# Side-chain replacements in a minibinder for a streptococcal DNA-binding protein

The target is a sigma factor-like helix-turn-helix DNA-binding protein from Streptococcus.

Target sequence: MLDFLPDNSRHSNPLESIIYEEDMKIIYQTIDEFDDIEQTIIFGYFFEDKKFTQLAREVHLSDKTVKRRLEKSLKLLREKLEE

Starting minibinder: SEEATKKFLAKIYKKLKKAAKKKIAKKIAKKPSGKLSLNEVLEIIEEVFEEFAEEIEDEELKEIFKKNRGLLFRKLIVFYLDLLLEEIKEADDD

All structures and binding effects here are model predictions, and experiments might show something different.

## p.Phe73Ile

Predicted affinity was lower with p.Phe73Ile, and the starting design remained the current lead. Phe73, in the binder's third helix, had rested against the target's Tyr20 and Asp23. With isoleucine, the binder could not be placed reliably, so the contacts offered no explanation. A shorter, branched side chain may be a poor substitute for a flat ring here.

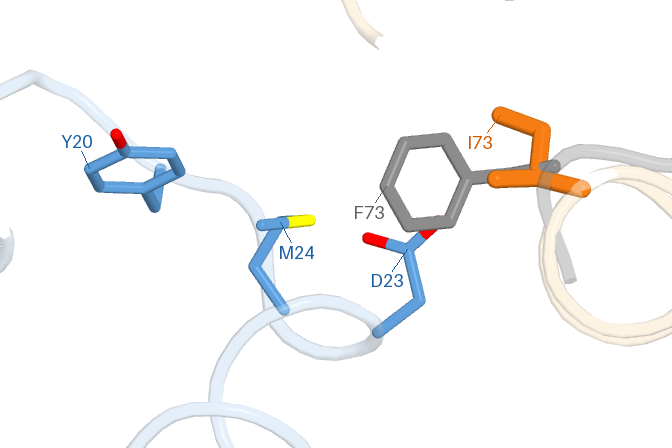
p.Phe73Ile near target Tyr20, Asp23 and Met24, with the old side chain in gray, the new one in orange and target residues in blue. Only one of the repeated predictions is pictured each time, with dashes for its possible hydrogen bonds; the text counts only contacts that most of the models share.

## p.Asn39Pro

The replacement p.Asn39Pro brought a large predicted gain and became the current lead. Asn39 had made no lasting contact with the target. Proline only grazed target Phe47, while binder Leu42 lost its contact with target Met24, so these changes hardly explain the gain. Position 39 lies near the start of the second helix, where proline often fits well, and it may have steadied the neighboring backbone.

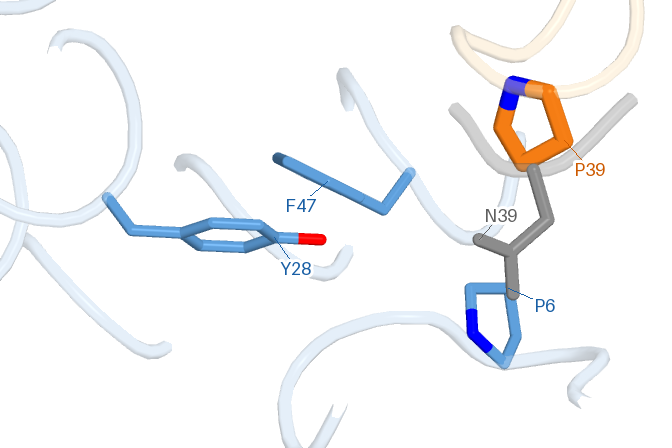
p.Asn39Pro with target Pro6, Tyr28 and Phe47.

## p.Leu36Gln + p.Asp92Ser

Together, p.Leu36Gln + p.Asp92Ser were predicted to diminish binding sharply and were dropped. Both sat in binder loops. Position 36 traded a faint contact with target Asp49 for one with Phe46, and Ser92 lay against target Lys67 as aspartate had. Elsewhere, binder Lys31 lost its salt bridge to target Asp49, and binder Leu38 lost both its packing with target Met24 and its backbone hydrogen bond to Phe46. This suggests a disturbed loop, though neither replacement was tested alone.

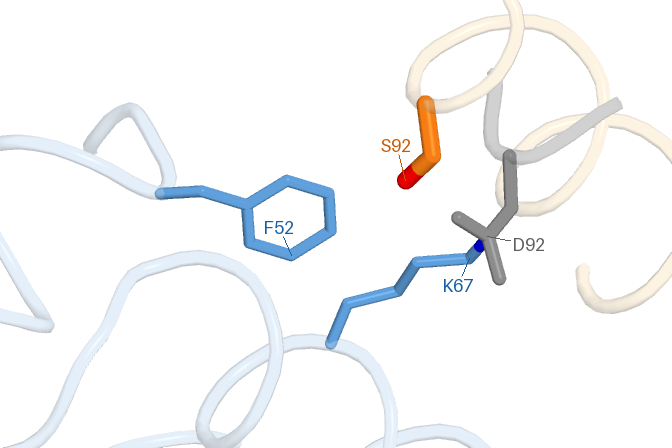
p.Asp92Ser with target Phe52 and Lys67.

## p.Leu85Tyr

A large predicted loss followed p.Leu85Tyr, leaving the current lead in place. From the third helix, Leu85 had nestled against the target's Glu71, Leu74 and Lys75, whereas tyrosine kept only Glu71. Some distant contacts formed and others broke. The rigid ring probably could not settle where leucine had fitted between a hydrophobic residue and the carbon stems of charged ones.

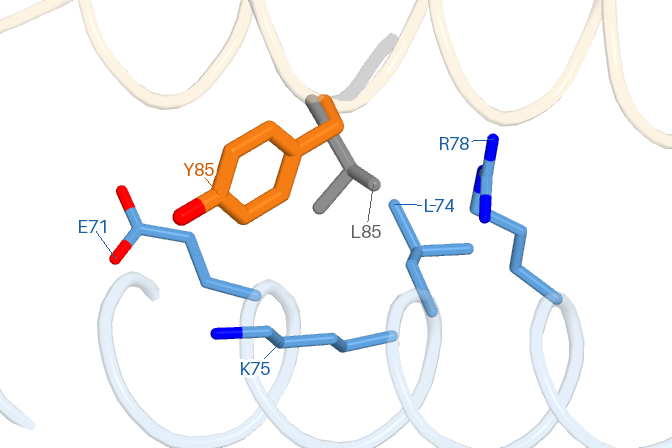
p.Leu85Tyr with target Glu71, Leu74, Lys75 and Arg78.

## p.Tyr80Lys + p.Glu87Ser

The candidate p.Tyr80Lys + p.Glu87Ser had much lower predicted affinity and was set aside. In the third helix, Tyr80 had leaned on target Phe46, and Glu87 had brushed target Tyr45. The new complex was too uncertain to read contacts from. Losing an aromatic partner for Phe46 is a plausible cause, but the two effects could not be separated.

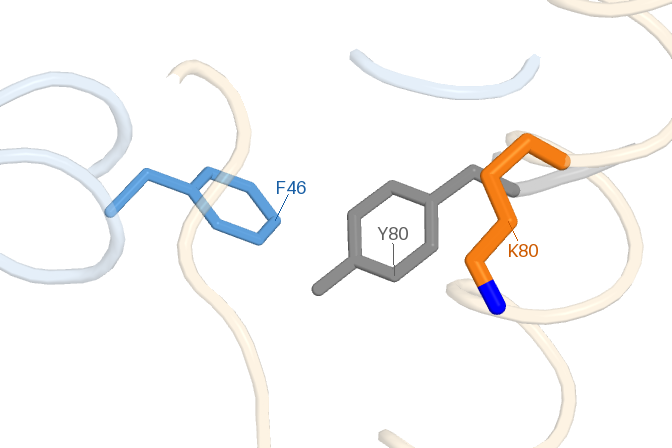
p.Tyr80Lys beside target Phe46.

## p.Phe73Tyr

Adding a hydroxyl through p.Phe73Tyr was predicted to diminish binding greatly, so phenylalanine stayed. Firm contact with target Tyr20 and Asp23 gave way to glancing contact with Tyr20 and Met24, and binder Ile88 came off target Tyr45. An aromatic ring was evidently not enough, perhaps because the site had no room for extra length at its tip.

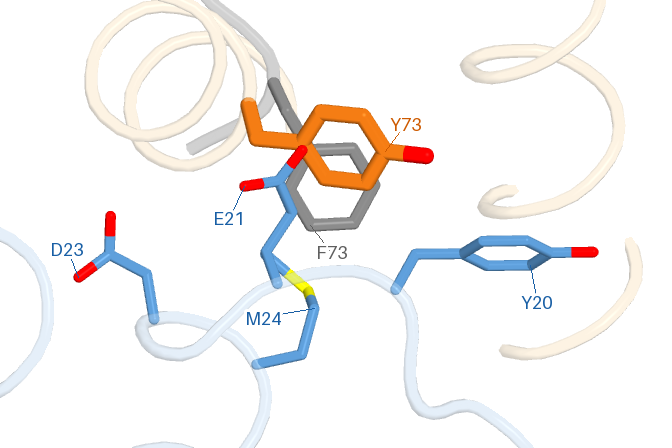
p.Phe73Tyr with target Tyr20, Glu21, Asp23 and Met24.

## p.Ile45Thr

With p.Ile45Thr, predicted affinity was lower, and the current lead held. Both side chains only skimmed target Tyr20 from the second helix. Farther away, binder Leu81 and Leu84 lost contact with target Phe46 and Tyr45, respectively, although binder Pro39 and Leu42 gained packing. The smaller, polar threonine may have weakened the support between the binder's helices.

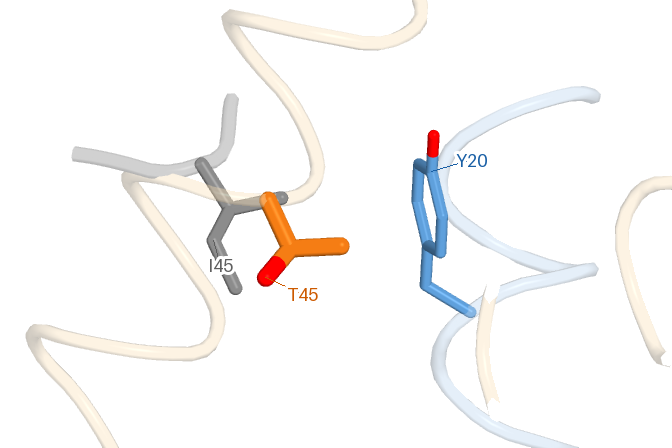
p.Ile45Thr beside target Tyr20.

## p.Ser33Tyr + p.Leu36Asn

The loop replacements p.Ser33Tyr + p.Leu36Asn produced a steep predicted loss and were not kept. Ser33 had hydrogen-bonded to target Asp49, but tyrosine merely grazed target Lys51. Asn36, like the leucine before it, made only light contacts, and binder Lys35 lost its salt bridge to Asp49. A weaker polar grip on that aspartate probably contributed, whichever replacement was responsible.

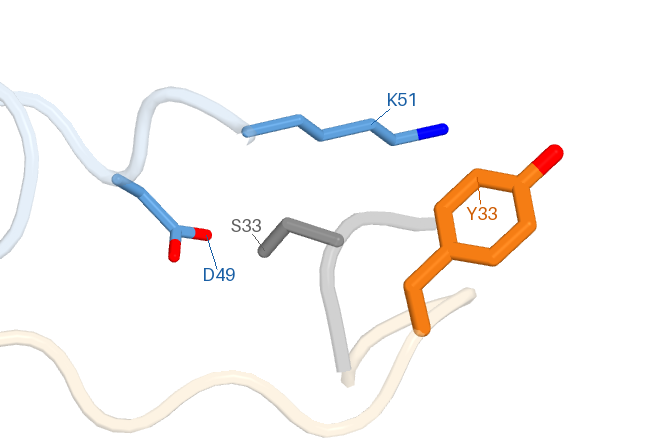
p.Ser33Tyr with target Asp49 and Lys51.

## p.Leu38Ile

Even the conservative p.Leu38Ile was predicted to diminish binding, and leucine was retained. At the start of the second helix, Leu38 had touched the target's Met24, Phe46 and Phe47, with a backbone hydrogen bond to Phe46. Isoleucine preserved everything but the Met24 contact. Branching closer to the backbone probably cost it the reach to fill this hydrophobic patch.

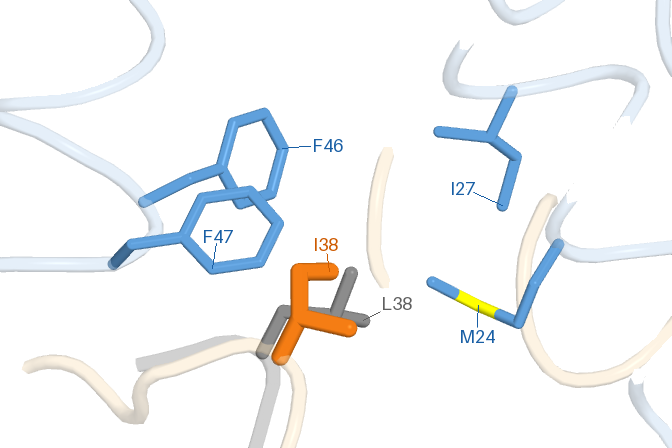
p.Leu38Ile with target Met24, Ile27, Phe46 and Phe47.

## p.Glu50Asp

Predicted affinity was essentially unchanged by p.Glu50Asp, which was not adopted. Neither residue made persistent contact with the target from this second-helix position, so shortening the side chain while keeping its charge had little to disturb.

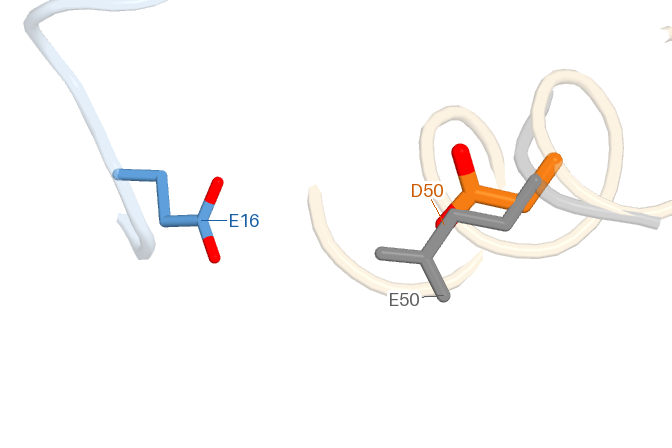
p.Glu50Asp with target Glu16.

## p.Lys35Val + p.Glu50Ile

The pair p.Lys35Val + p.Glu50Ile gave a predicted loss and was discarded. From the binder's loop, Lys35 had hydrogen-bonded to the backbone of target Tyr45 and Lys50, lain against Tyr45 and Asp49, and formed a salt bridge with Asp49. Valine kept only the Tyr45 packing, while position 50 of the binder stayed clear of the target. The missing polar contacts make valine the likelier cause, though it was not tested alone.

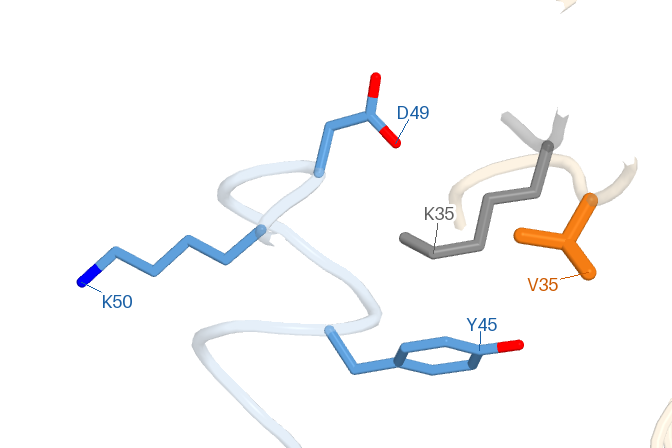
p.Lys35Val with target Tyr45, Asp49 and Lys50.

## p.Glu43Asp + p.Tyr80Pro

Predicted affinity fell with p.Glu43Asp + p.Tyr80Pro, and the current lead stood. Position 43, in the second helix, lost a faint contact with target Arg10, and position 80 let go of target Phe46. The binder shifted, breaking the links from its Lys31 and Ser33 to target Asp49 and from its Lys35 to the target's Tyr45 backbone. Proline within a helix removes a backbone hydrogen bond, so it may have distorted the third helix.

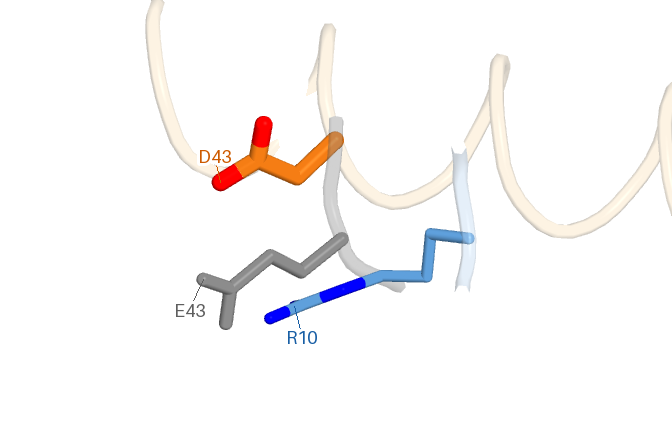
p.Glu43Asp beside target Arg10.

## p.Pro32Tyr + p.Leu38Glu

Combining p.Pro32Tyr + p.Leu38Glu led to a large predicted loss, and neither was carried forward. Pro32, in the loop, had only brushed target Lys51, while Leu38 had occupied the target's Met24, Phe46 and Phe47 patch. No dependable arrangement of the complex emerged. Burying a negative charge there would probably be costly, although removing the loop's proline may also have mattered.

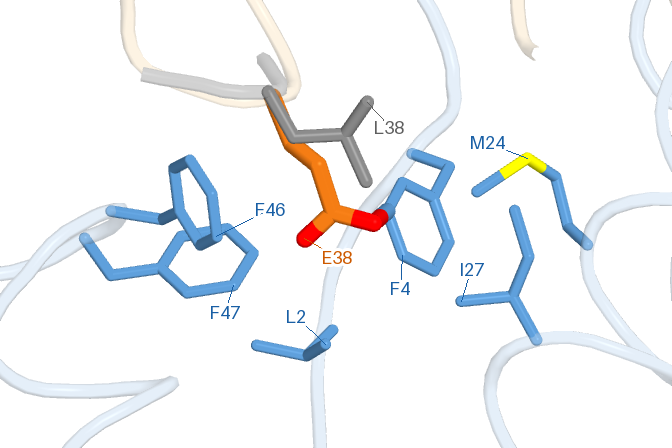
p.Leu38Glu with target Met24, Ile27, Phe46 and Phe47 among the surrounding residues.

## p.Leu81Met

The replacement p.Leu81Met left predicted affinity about level, so the current lead did not change. Methionine kept this third-helix position's contacts with target Phe46, Leu77 and Arg78 and also reached target Ile27 and Leu81. Binder Ile77, however, lost contact with target Leu81. That trade, or the cost of ordering a flexible side chain, may have canceled the benefit.

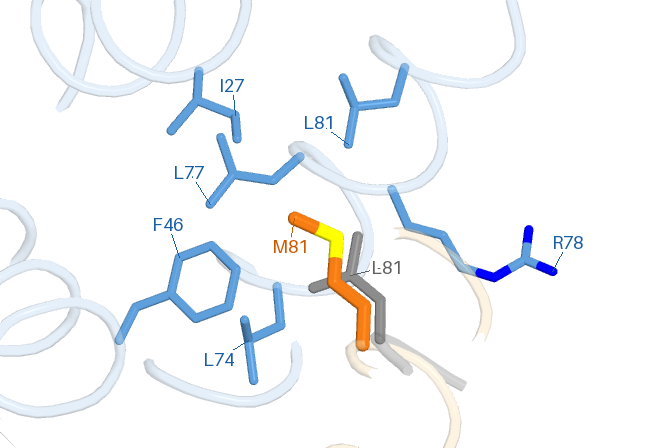
p.Leu81Met with target Ile27, Phe46, Leu74, Leu77, Arg78 and Leu81.

## p.Lys35Tyr

Predicted affinity was far lower for p.Lys35Tyr, and lysine stayed. Tyrosine retained the hydrogen bonds to the target's Tyr45 and Lys50 backbone and the packing with Tyr45 and Asp49, but could not form the salt bridge. Binder Leu81 and Ile88 also lost contact with target Phe46 and Tyr45, respectively. Valine had lacked the charge too, in a candidate with a smaller loss, so the ring's bulk may have added to the damage.

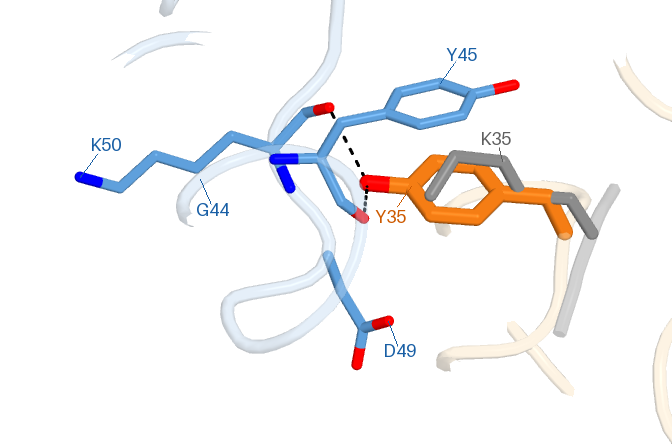
p.Lys35Tyr with target Gly44, Tyr45, Asp49 and Lys50.

## p.Ser33Thr + p.Leu81Ile

The pair p.Ser33Thr + p.Leu81Ile was predicted to boost binding and became the current lead. In the loop, threonine kept serine's hydrogen bond to target Asp49 and added packing against it, presumably through its extra methyl group. Ile81 held on to target Phe46, Leu77 and Arg78 and also reached Leu74. Each extended the existing fit, and either or both could account for the gain.

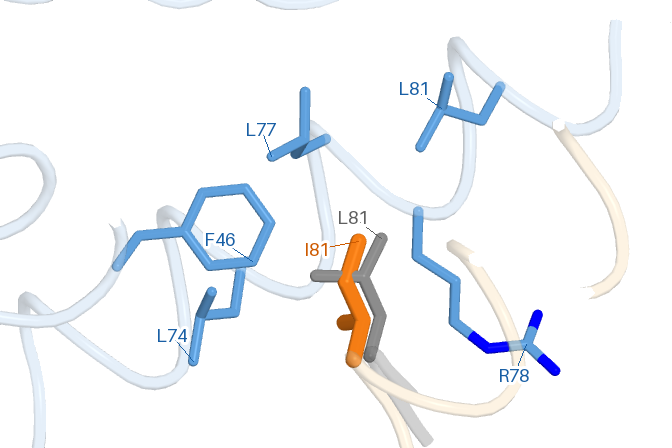
p.Leu81Ile with target Phe46, Leu74, Leu77, Arg78 and Leu81.

## p.Ser37Thr + p.Phe73His

A predicted gain came with p.Ser37Thr + p.Phe73His, making this candidate the current lead. Ser37, in the loop, had only skimmed target Phe46, Phe47 and Asp49, whereas threonine sat snugly against Phe47, Glu48 and Asp49. His73 exchanged target Tyr20 for Ile19 and added a hydrogen bond to Asp23. Binder Ile77 moved from target Leu81 to Asp23, and binder Lys35 lost its packing with Asp49. A compact, polar ring may suit Asp23 better than isoleucine or tyrosine did, but the credit could not be divided between the replacements.

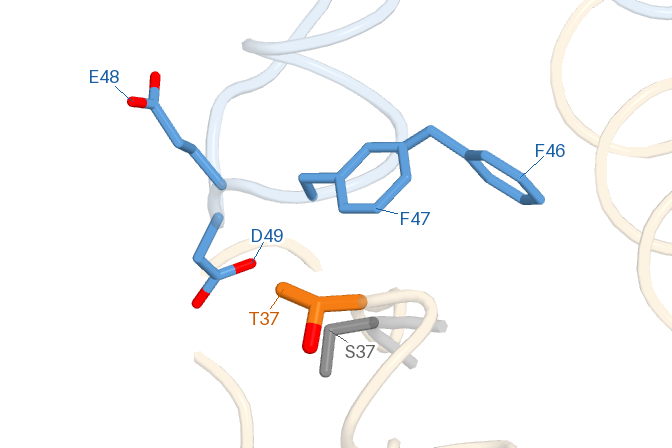
p.Ser37Thr with target Phe46, Phe47, Glu48 and Asp49.

## p.Gly70Ala

There was no clear change in predicted affinity with p.Gly70Ala, and it was not kept. Gly70, in the third helix, had lightly touched target Ile19 and Asp23. Alanine's methyl group settled against Ile19, apparently adding too little to matter.

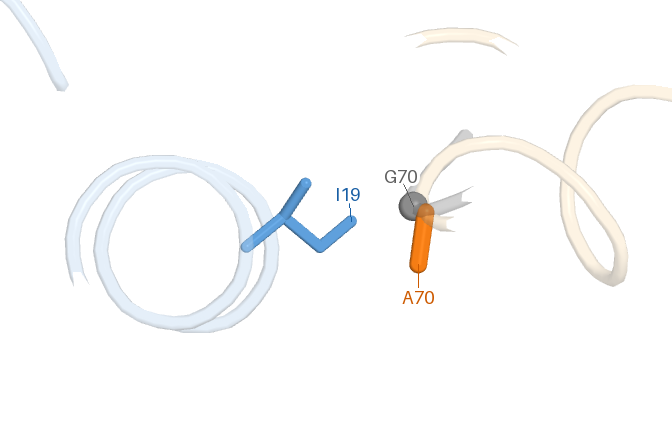
p.Gly70Ala beside target Ile19.

## The best design and what the target wants

The best design carried p.Ser33Thr + p.Ser37Thr + p.Asn39Pro + p.Phe73His + p.Leu81Ile. Its predicted affinity was much higher than that of the starting design, and its interface was modelled with confidence.

Final sequence: SEEATKKFLAKIYKKLKKAAKKKIAKKIAKKPTGKLTLPEVLEIIEEVFEEFAEEIEDEELKEIFKKNRGLLHRKLIVFYIDLLLEEIKEADDD

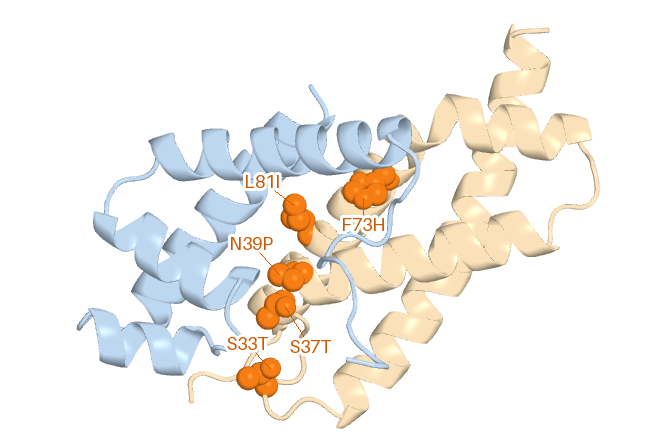
The whole final complex, with the target in pale blue, the binder in pale orange and side chains that differ from the start as orange spheres.

Around the target's Asp49 loop, the predictions favor positive charge and small hydrogen-bonding side chains. Binder Lys31 supplied a salt bridge, Lys35 bonded to the target backbone, and Thr33 and Thr37 fitted closely. Next door, they favor leucine at binder position 38 for the target's Met24, Ile27, Phe46 and Phe47, followed by proline at 39, the only replacement that gave a predicted gain on its own.

Along the binder's third helix, the predictions favor Tyr80 against target Phe46 and aliphatic side chains at 81, 84, 85 and 88 across the surface around target Tyr45, Phe46, Leu70 and Leu74. Polar partners completed the interface: binder His73 and Arg74 met target Asp23, binder Arg69 met target Glu16, and binder Asp82 met target Arg78.

The predictions argue against tyrosine at binder positions 35, 73 and 85, isoleucine at 38 or 73, and threonine at 45. On the weaker evidence of paired replacements, they also discourage bulk at 33, valine at 35, polar residues at 36, a negative charge at 38, and lysine or proline at 80.